# Editing a minibinder against a PIN domain protein

The starting design is a 75-residue minibinder that rests a helix and several strands against a PIN domain-containing protein from Bacillota.

Starting design: RTFSMYEVARLDYTKEEEEEEVAIDPDDGSEYIRRTALLKYKDENGRTRYVRRIREIREEDGERDYSTRFIEEDQ

Target: MQNMAVLIDTNVLLNYITNREDVYLEPSVKIIEMCAKGELQGYMAFHSLSTIWYVLRKKSGRERRENLRDICKIFRVVAASQVEIMDAIEKDEFDDFEDCLQDKCAKEVGADYIITVNEKDFCHSEIPALNPTDFLERIYN

The predicted pose of the binder on its target:
């Protein structure tokens, strides 16, 4: 558990930032707080920043920057290498290209788990993907 | 004073109160949802302190817009 590395899917980050209605809201918050306290090594994909910016588009630029600043204090931001990006473009194993890129980021940092609200989107990943509830159950048992 | 999202994430807090209400925007009279939680924690001196988390949910053009802020509560 200690020093365990996790890549946090964009939707889990959005649950935390917006406190939106979602079955995984409370476990998402718990996991992110664990990352903030250093109990987990938290990573996020570089392109999640742009998705968060878009989702928060009705907020002022100042508010959006404050949210991103806080998220970047909690998480290390990871980008895939050029080679990994080209591999993602040429392979058609993922239904969602954005998730393919998140998988490449997770591999880049040697993440132990991908935390996602939709495990099916990562069924082709070599890295275990768990929803926030199942992840917390796994590490506490 | 206000707390950043990061500062709150590092607190060892318990959530004591949570309520939700429909509020009226004073600028345009529109309705929005306000969810408020009271977060209790101990400061470095062992004194009980509170942070109020305020979340506001507005609908604009068929899309939901969320805002969250954290305000020190001294009562």
């Amino acid at each position: 558990m200690q020093n365990m590395a996790v890549l946090i899917d964009t939707n889990v980050l959005l649950n935390y930032i917006t406190n939106r209605e979602d079955v995984y809201l409370e476990p998402s918050v718990k996991i992110i707080e664990m990352c903030a306290k250093g109990e987990l090594q938290g990573y996020m994909a570089f392109h999640s920043l742009s998705t968060i910016w878009y989702v928060l588009r009705k907020k002022s630029g100042r508010e959006r920057r404050e949210n991103l600043r806080d998220i970047c204090k909690i998480f290390r931001v990871v980008a895939a290498s050029q080679v990994e990006i080209m591999d993602a473009i040429e392979k058609d194993e993922f239904d969602d290209f954005e998730d393919c890129l998140q998988d490449k980021c997770a591999k880049e940092v040697g993440a132990d788990y991908i935390i996602t609200v939709n495990e099916k989107d990562f069924c082709h990943s070599e890295i275990p993907a768990l929803n926030p509830t199942d992840f917390l159950e796994r590490i506490y048992n | 004073r206000t707390f950043s999202m990061y500062e709150v994430a590092r607190l060892d807090y318990t959530k004591e109160e949570e309520e939700e209400e429909v509020a009226i925007d004073p600028d345009d009279g529109s309705e929005y949802i306000r969810r408020t939680a009271l977060l209790k924690y101990k400061d470095e001196n062992g004194r009980t302190r509170y942070v109020r988390r305020i979340r506001e949910i507005r609908e604009e053009d068929g899309e939901r817009d969320y805002s969250t802020r954290f305000i020190e509560e001294d009562q």

The binder's helix lies against target helices, while its strands reach the target loops around Asn19 and Lys58. Every structure and binding effect described here is computed, not measured. Each step edits the parent, the best design so far. Residues belong to the binder unless marked as the target's.

## Step 1: Tyr6His/Leu11Glu

Helix residue Tyr6 rests on target Asp70, Lys73 and Ile74, and loop residue Leu11 grazes target Lys37. What do histidine and glutamate do here?

Result: Predicted affinity falls sharply, and no reliable bound arrangement emerges. Lost tyrosine packing may contribute, but neither edit is tested alone.

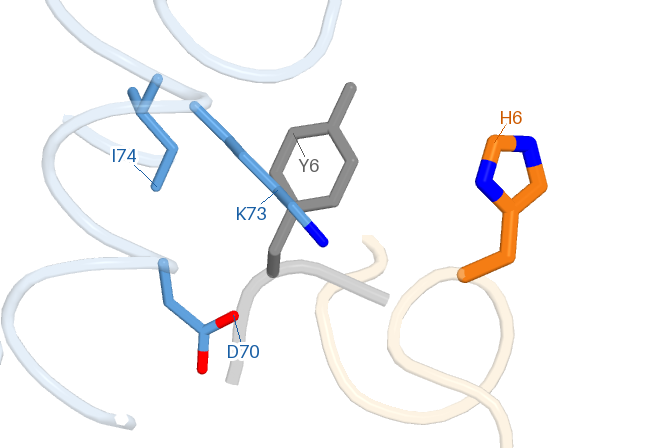
Tyr6His overlaid on the parent's pose, with the old side chain gray, the new orange, and target Asp70, Lys73 and Ile74 blue. Here and below, any dashes link polar atoms that lie close in one sampled model; the text follows the consensus of the predictions, so the two can differ.

## Step 2: Arg10Met/Ile57Lys

Helix residue Arg10 touches target Ala36 and hydrogen-bonds to its backbone, while Ile57 in strand 3 has no steady partner. Does relocating the positive charge matter?

Result: Predicted affinity is essentially unchanged, so the parent stays. Met10 keeps only the packing. Lys57 gains a salt bridge to target Glu21 as Arg35 loses one, possibly an even trade.

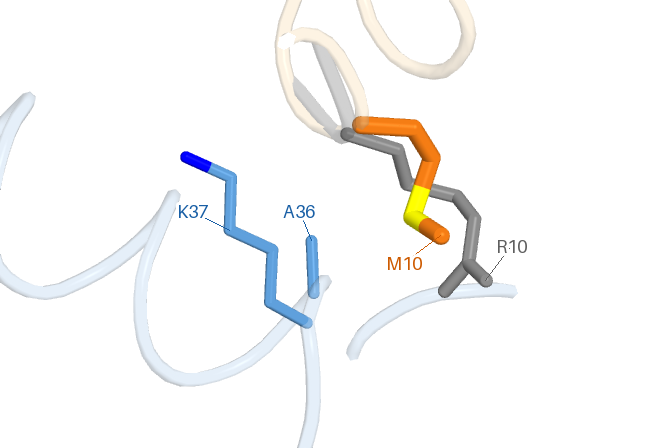
Arg10Met beside target Ala36 and Lys37.

## Step 3: Arg35Lys/Thr36Ser

In strand 2, Arg35 pairs with target Glu21, and Thr36 makes no lasting contact. What follows from two conservative edits?

Result: The complex is predicted to be about as stable. Neither new residue engages the target, suggesting that this salt bridge is dispensable.

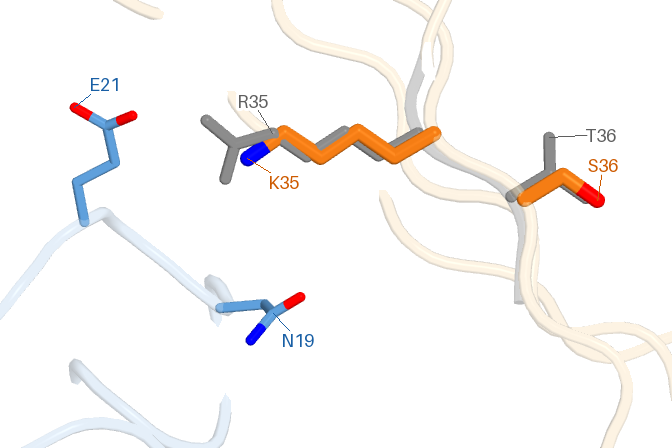
Arg35Lys/Thr36Ser with target Asn19 and Glu21.

## Step 4: Arg10Glu/Asp65Ala

Arg10 bonds to target Ala36. Asp65, in strand 4, touches target Lys58 and pairs with target Lys59. What if one charge is reversed and the other removed?

Result: The edits are predicted to destabilize the complex greatly. The binder's placement becomes uncertain, so contacts cannot show which edit is responsible.

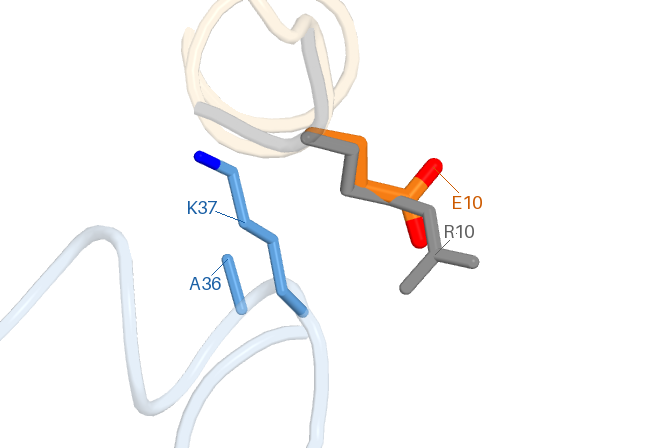
Arg10Glu near target Ala36 and Lys37.

## Step 5: Met5Phe/Arg35Gln/Arg55Asp

Helix residue Met5 nestles among target Tyr16, Asn67, Asp70 and Ile71. Arg35 pairs with target Glu21, and Arg55 in strand 3 leans on target Asn19. How do a ring, an amide and an acid compare?

Result: Predicted affinity rises, and this becomes the parent. Phe5 packs against target Tyr16, Ile17 and Asn67, while Gln35 and Asp55 hydrogen-bond to target Asn19. Aromatic packing and the new polar bonds may both help.

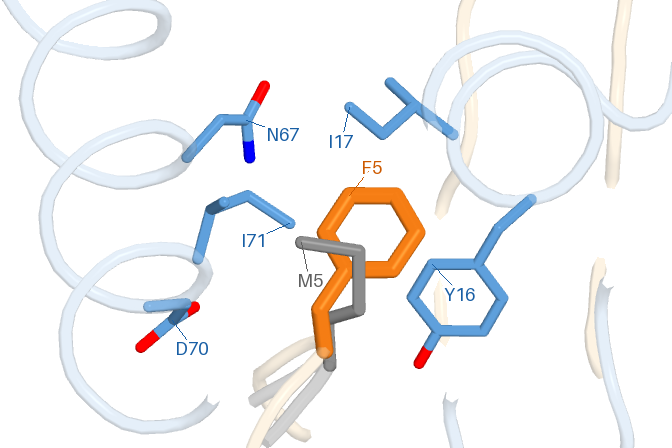
Met5Phe among target Tyr16, Ile17, Asn67, Asp70 and Ile71.

## Step 6: Ile57Lys/Thr68Val

Ile57 brushes target Thr18, and Thr68 in strand 4 hydrogen-bonds to the backbone of target Ile17. What comes of adding a charge and removing a hydroxyl?

Result: The pair is expected to enhance affinity and is carried forward. Lys57 bonds to the backbone of target Asn19. Val68 and Arg64 form backbone hydrogen bonds to target Lys59 and Arg57, respectively, perhaps seating strand 4 better.

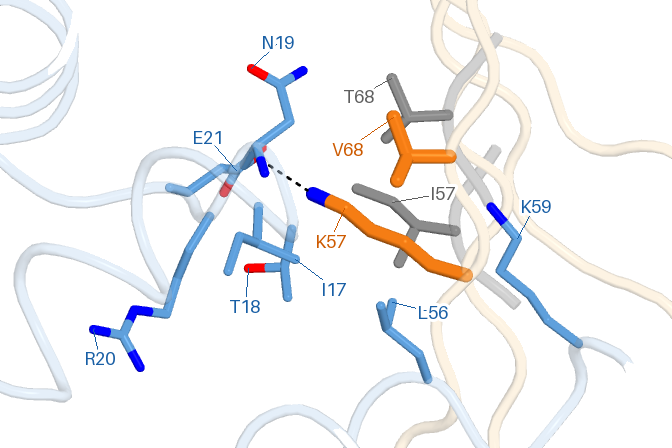
Ile57Lys/Thr68Val with target Ile17, Thr18, Asn19 and Lys59.

## Step 7: Arg10Met/Lys42Val/Asp55Arg

Arg10 bonds to target Ala36, Lys42 in strand 2 has no steady partner, and Asp55 rests on target Asn19. How does this combination fare?

Result: Predicted affinity falls. Arg55 bonds to target Asn19 and Glu26, but Met10, Gln35 and Arg53 lose hydrogen bonds. The long arginine may disturb its neighbours.

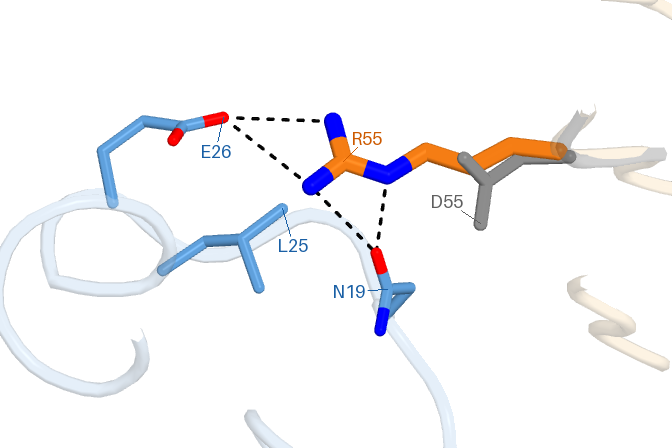
Asp55Arg near target Asn19, Leu25 and Glu26, with the parent overlaid on the new pose.

## Step 8: Ile24Thr/Asp55Arg/Arg64Pro

Ile24 in strand 1 makes no lasting contact, Asp55 touches target Asn19, and Arg64 has a backbone bond to target Arg57. What do their replacements change?

Result: They are expected to reduce affinity. The binder shifts, and although Arg55 reaches target Glu26, position 64 loses its bond. Proline, which lacks a backbone NH, probably suits this strand poorly.

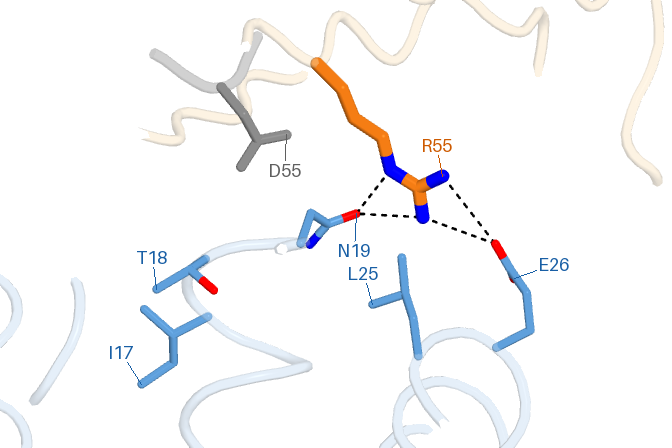
Asp55Arg beside target Asn19 and Glu26.

## Step 9: Phe5Asn/Gln35Thr/Asp65Tyr

Phe5 contacts target Tyr16, Ile17 and Asn67, Gln35 bonds to target Asn19, and Asp65 now pairs with target Arg57. What happens when all three change?

Result: Predicted affinity drops steeply. Asn5 makes hydrogen bonds but packs only against target Tyr16, Thr35 loses contact, and Tyr65 cannot form the salt bridge. Any of these losses could contribute.

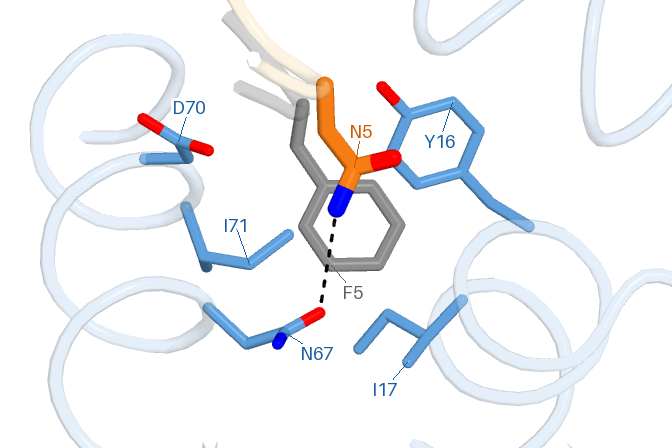
Phe5Asn among target Tyr16, Ile17 and Asn67.

## Step 10: Phe5Gln/Arg10Met

Phe5 lies against target Tyr16, Ile17 and Asn67, and Arg10 against target Ala36. How does the helix take glutamine and methionine?

Result: The edits are predicted to destabilize the complex. Gln5 hydrogen-bonds to target Tyr16 but gives up the ring's other packing, a likely cost. Met10 again keeps only its packing.

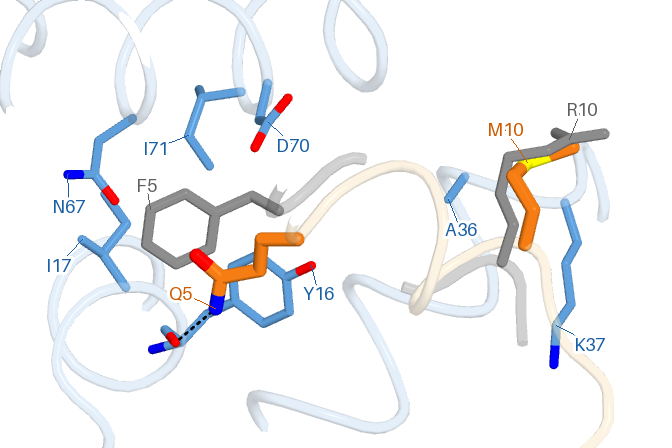
Phe5Gln/Arg10Met with target Tyr16, Ile17, Ala36 and Asn67.

## Step 11: Thr2Glu/Phe5Gln

Loop residue Thr2 has no steady partner, while Phe5 covers the patch around target Tyr16. What happens when these change and Arg10 stays?

Result: Predicted affinity falls. Glu2 makes no lasting contact and Gln5 packs only against target Tyr16, pointing to the missing ring as the likelier cause.

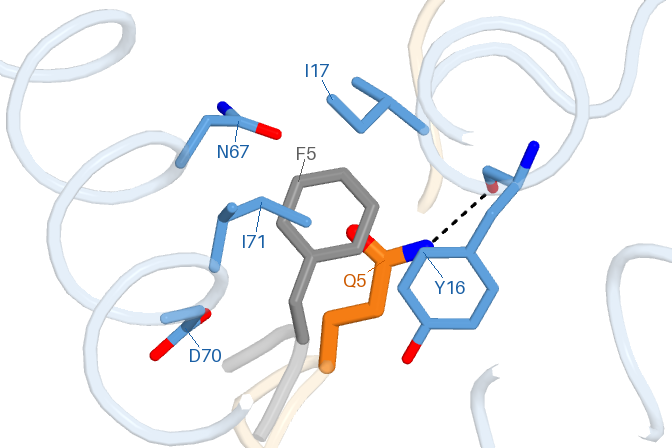
Phe5Gln beside target Tyr16, Ile17 and Asn67.

## Step 12: Lys42Val/Asp55Arg

Lys42 does not engage the target, and Asp55 touches target Asn19. How do these edits from step 7 behave without Arg10Met?

Result: They are expected to reduce affinity greatly. Arg55 pairs with target Glu26, while Gln35 and Arg53 again lose hydrogen bonds. The contacts do not explain why the loss exceeds that in step 7.

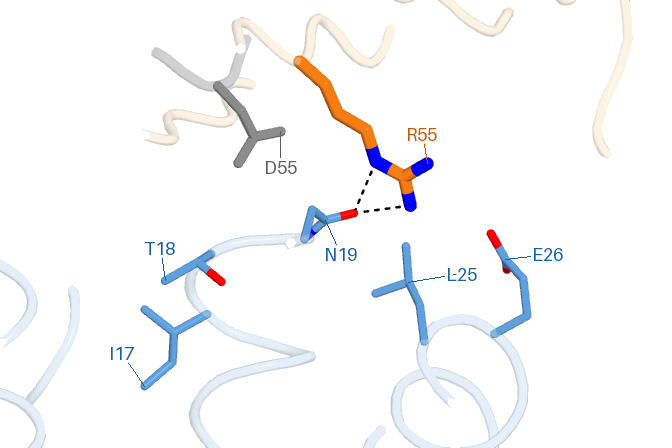
Asp55Arg with target Asn19, Leu25 and Glu26.

## Step 13: Phe5Gln/Tyr13Val/Asp65Glu

Phe5 sits by target Tyr16, loop residue Tyr13 touches and hydrogen-bonds to target Glu33, and Asp65 pairs with target Arg57. What if both rings are replaced and the acid lengthened?

Result: A large destabilization is predicted. The binder shifts, Gln5 packs less widely, Val13 loses contact, and Glu65 misses the salt bridge. These losses probably add up.

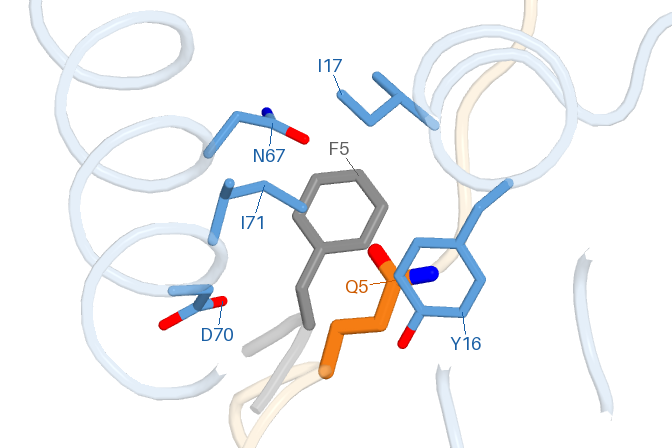
Phe5Gln near target Tyr16, Ile17 and Asn67.

## Step 14: Glu16Val/Ser67Asp

Glu16 in strand 1 has no steady partner, and Ser67 in strand 4 just reaches target Lys59. What do valine and aspartate bring?

Result: The pair is predicted to stabilize the complex and joins the parent. Asp67 forms a salt bridge with target Lys59, a plausible reason. Val16 makes no lasting contact, though it might favor its strand's shape.

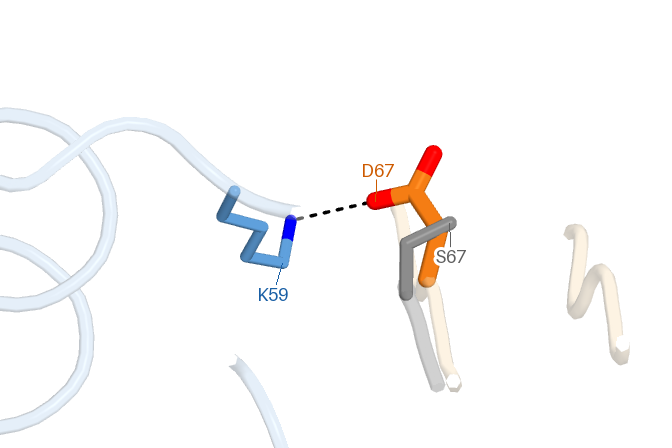
Ser67Asp beside target Lys59.

## Step 15: Phe5Gln/Lys15Ile

Phe5 rests on target Tyr16, Ile17 and Asn67, and Lys15 in strand 1 pairs with target Glu26. What if the first turns polar and the second nonpolar?

Result: Predicted affinity falls sharply. Gln5 bonds to the backbone of target Ile17 but packs less, and Ile15 loses the salt bridge. Both may matter.

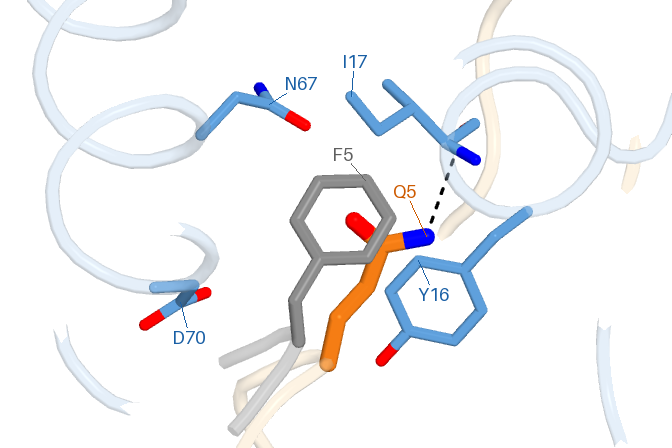
Phe5Gln with target Tyr16, Ile17, Asn67 and Asp70.

## Step 16: Arg10Met/Tyr41Phe/Asp55Arg

Arg10 bonds to target Ala36, Tyr41 in strand 2 makes no lasting contact, and Asp55 touches target Asn19. How does the current parent respond?

Result: The edits are expected to reduce affinity substantially. Arg55 again pairs with target Glu26, while Met10 and Arg53 lose hydrogen bonds. Asp67 also comes near target Glu63, possibly adding repulsion.

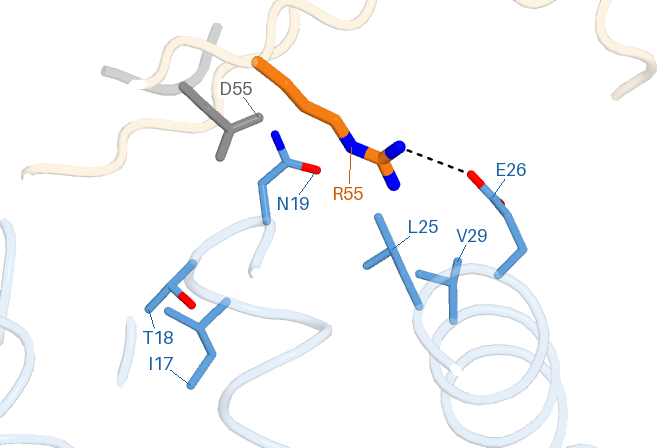
Asp55Arg near target Asn19, Glu26 and Val29.

## Step 17: Ser4Arg/Lys57Asn

Loop residue Ser4 touches target Asp70, and Lys57 bonds to the backbone of target Asn19. What does moving the positive charge do?

Result: Predicted affinity drops markedly, although Arg4 forms salt bridges with target Glu66 and Asp70. Asn57 loses contact, and Arg53 and Glu63 lose hydrogen bonds, which may outweigh those gains.

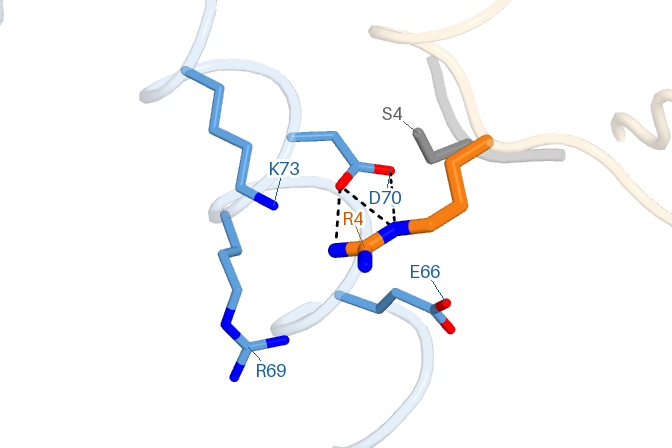
Ser4Arg with target Glu66, Arg69, Asp70 and Lys73.

## Step 18: Phe5Gln/Gln35Leu

Phe5 covers the patch around target Tyr16, and Gln35 bonds to target Asn19. What if these sites trade polar and nonpolar character?

Result: The complex is predicted to be far less stable. Gln5 packs only against target Tyr16, and leucine's side chain cannot hydrogen-bond, so both sites probably suffer.

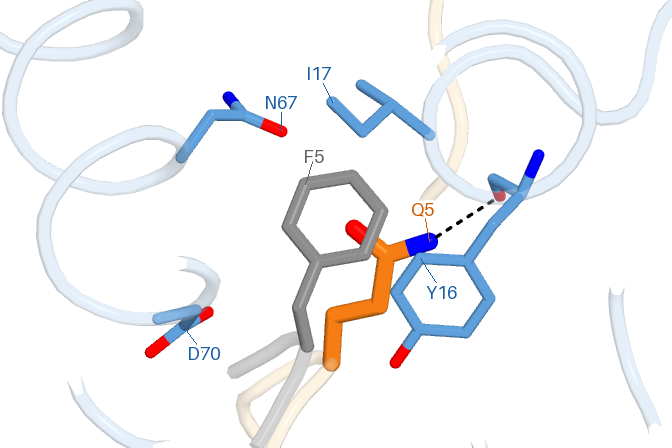
Phe5Gln among target Tyr16, Ile17, Asn67 and Asp70.

## The final design

The best design comes from step 14 and carries Met5Phe/Glu16Val/Arg35Gln/Arg55Asp/Ile57Lys/Ser67Asp/Thr68Val. Its interface is modelled with confidence, and its predicted affinity is far above the starting design's.

Final design: RTFSFYEVARLDYTKVEEEEEVAIDPDDGSEYIRQTALLKYKDENGRTRYVRRIDEKREEDGERDYDVRFIEEDQ

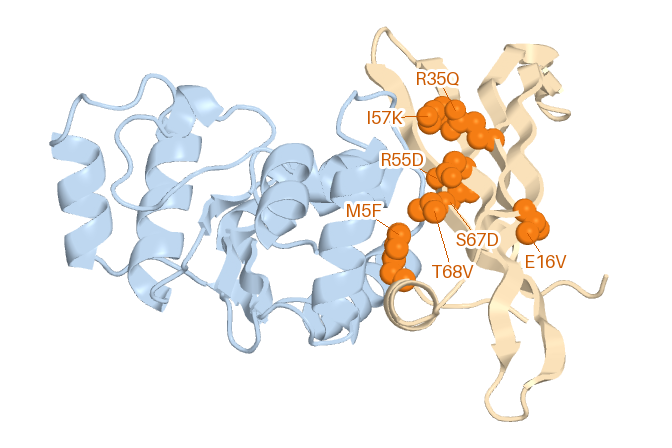
The final complex, with the target pale blue, the binder pale orange and the changed side chains as orange spheres.

## What this target wants

Around the binder's helix, the predictions favor aromatic side chains: Phe5 against target Tyr16 and Ile17, Tyr6 against target Lys73 and Ile74, and Tyr13 at target Glu33. Arg10 adds a hydrogen bond to target Ala36.

On the strands, they favor polar Gln35, Asp55 and Lys57 around target Asn19, with Arg53 bonding to the nearby target backbone and Lys15 pairing with target Glu26. Strand 4 suits the target's basic Arg57–Lys59 loop, offering acids at positions 63, 65 and 67 and backbone bonds at 64 and 68.

The predictions disfavor designs with asparagine or glutamine at position 5 or arginine restored at 55 and, on thinner evidence, histidine at 6, glutamate at 10 or proline at 64. Because the edits come in groups, these preferences are inferences. A new salt bridge is best weighed against the packing and hydrogen bonds lost elsewhere.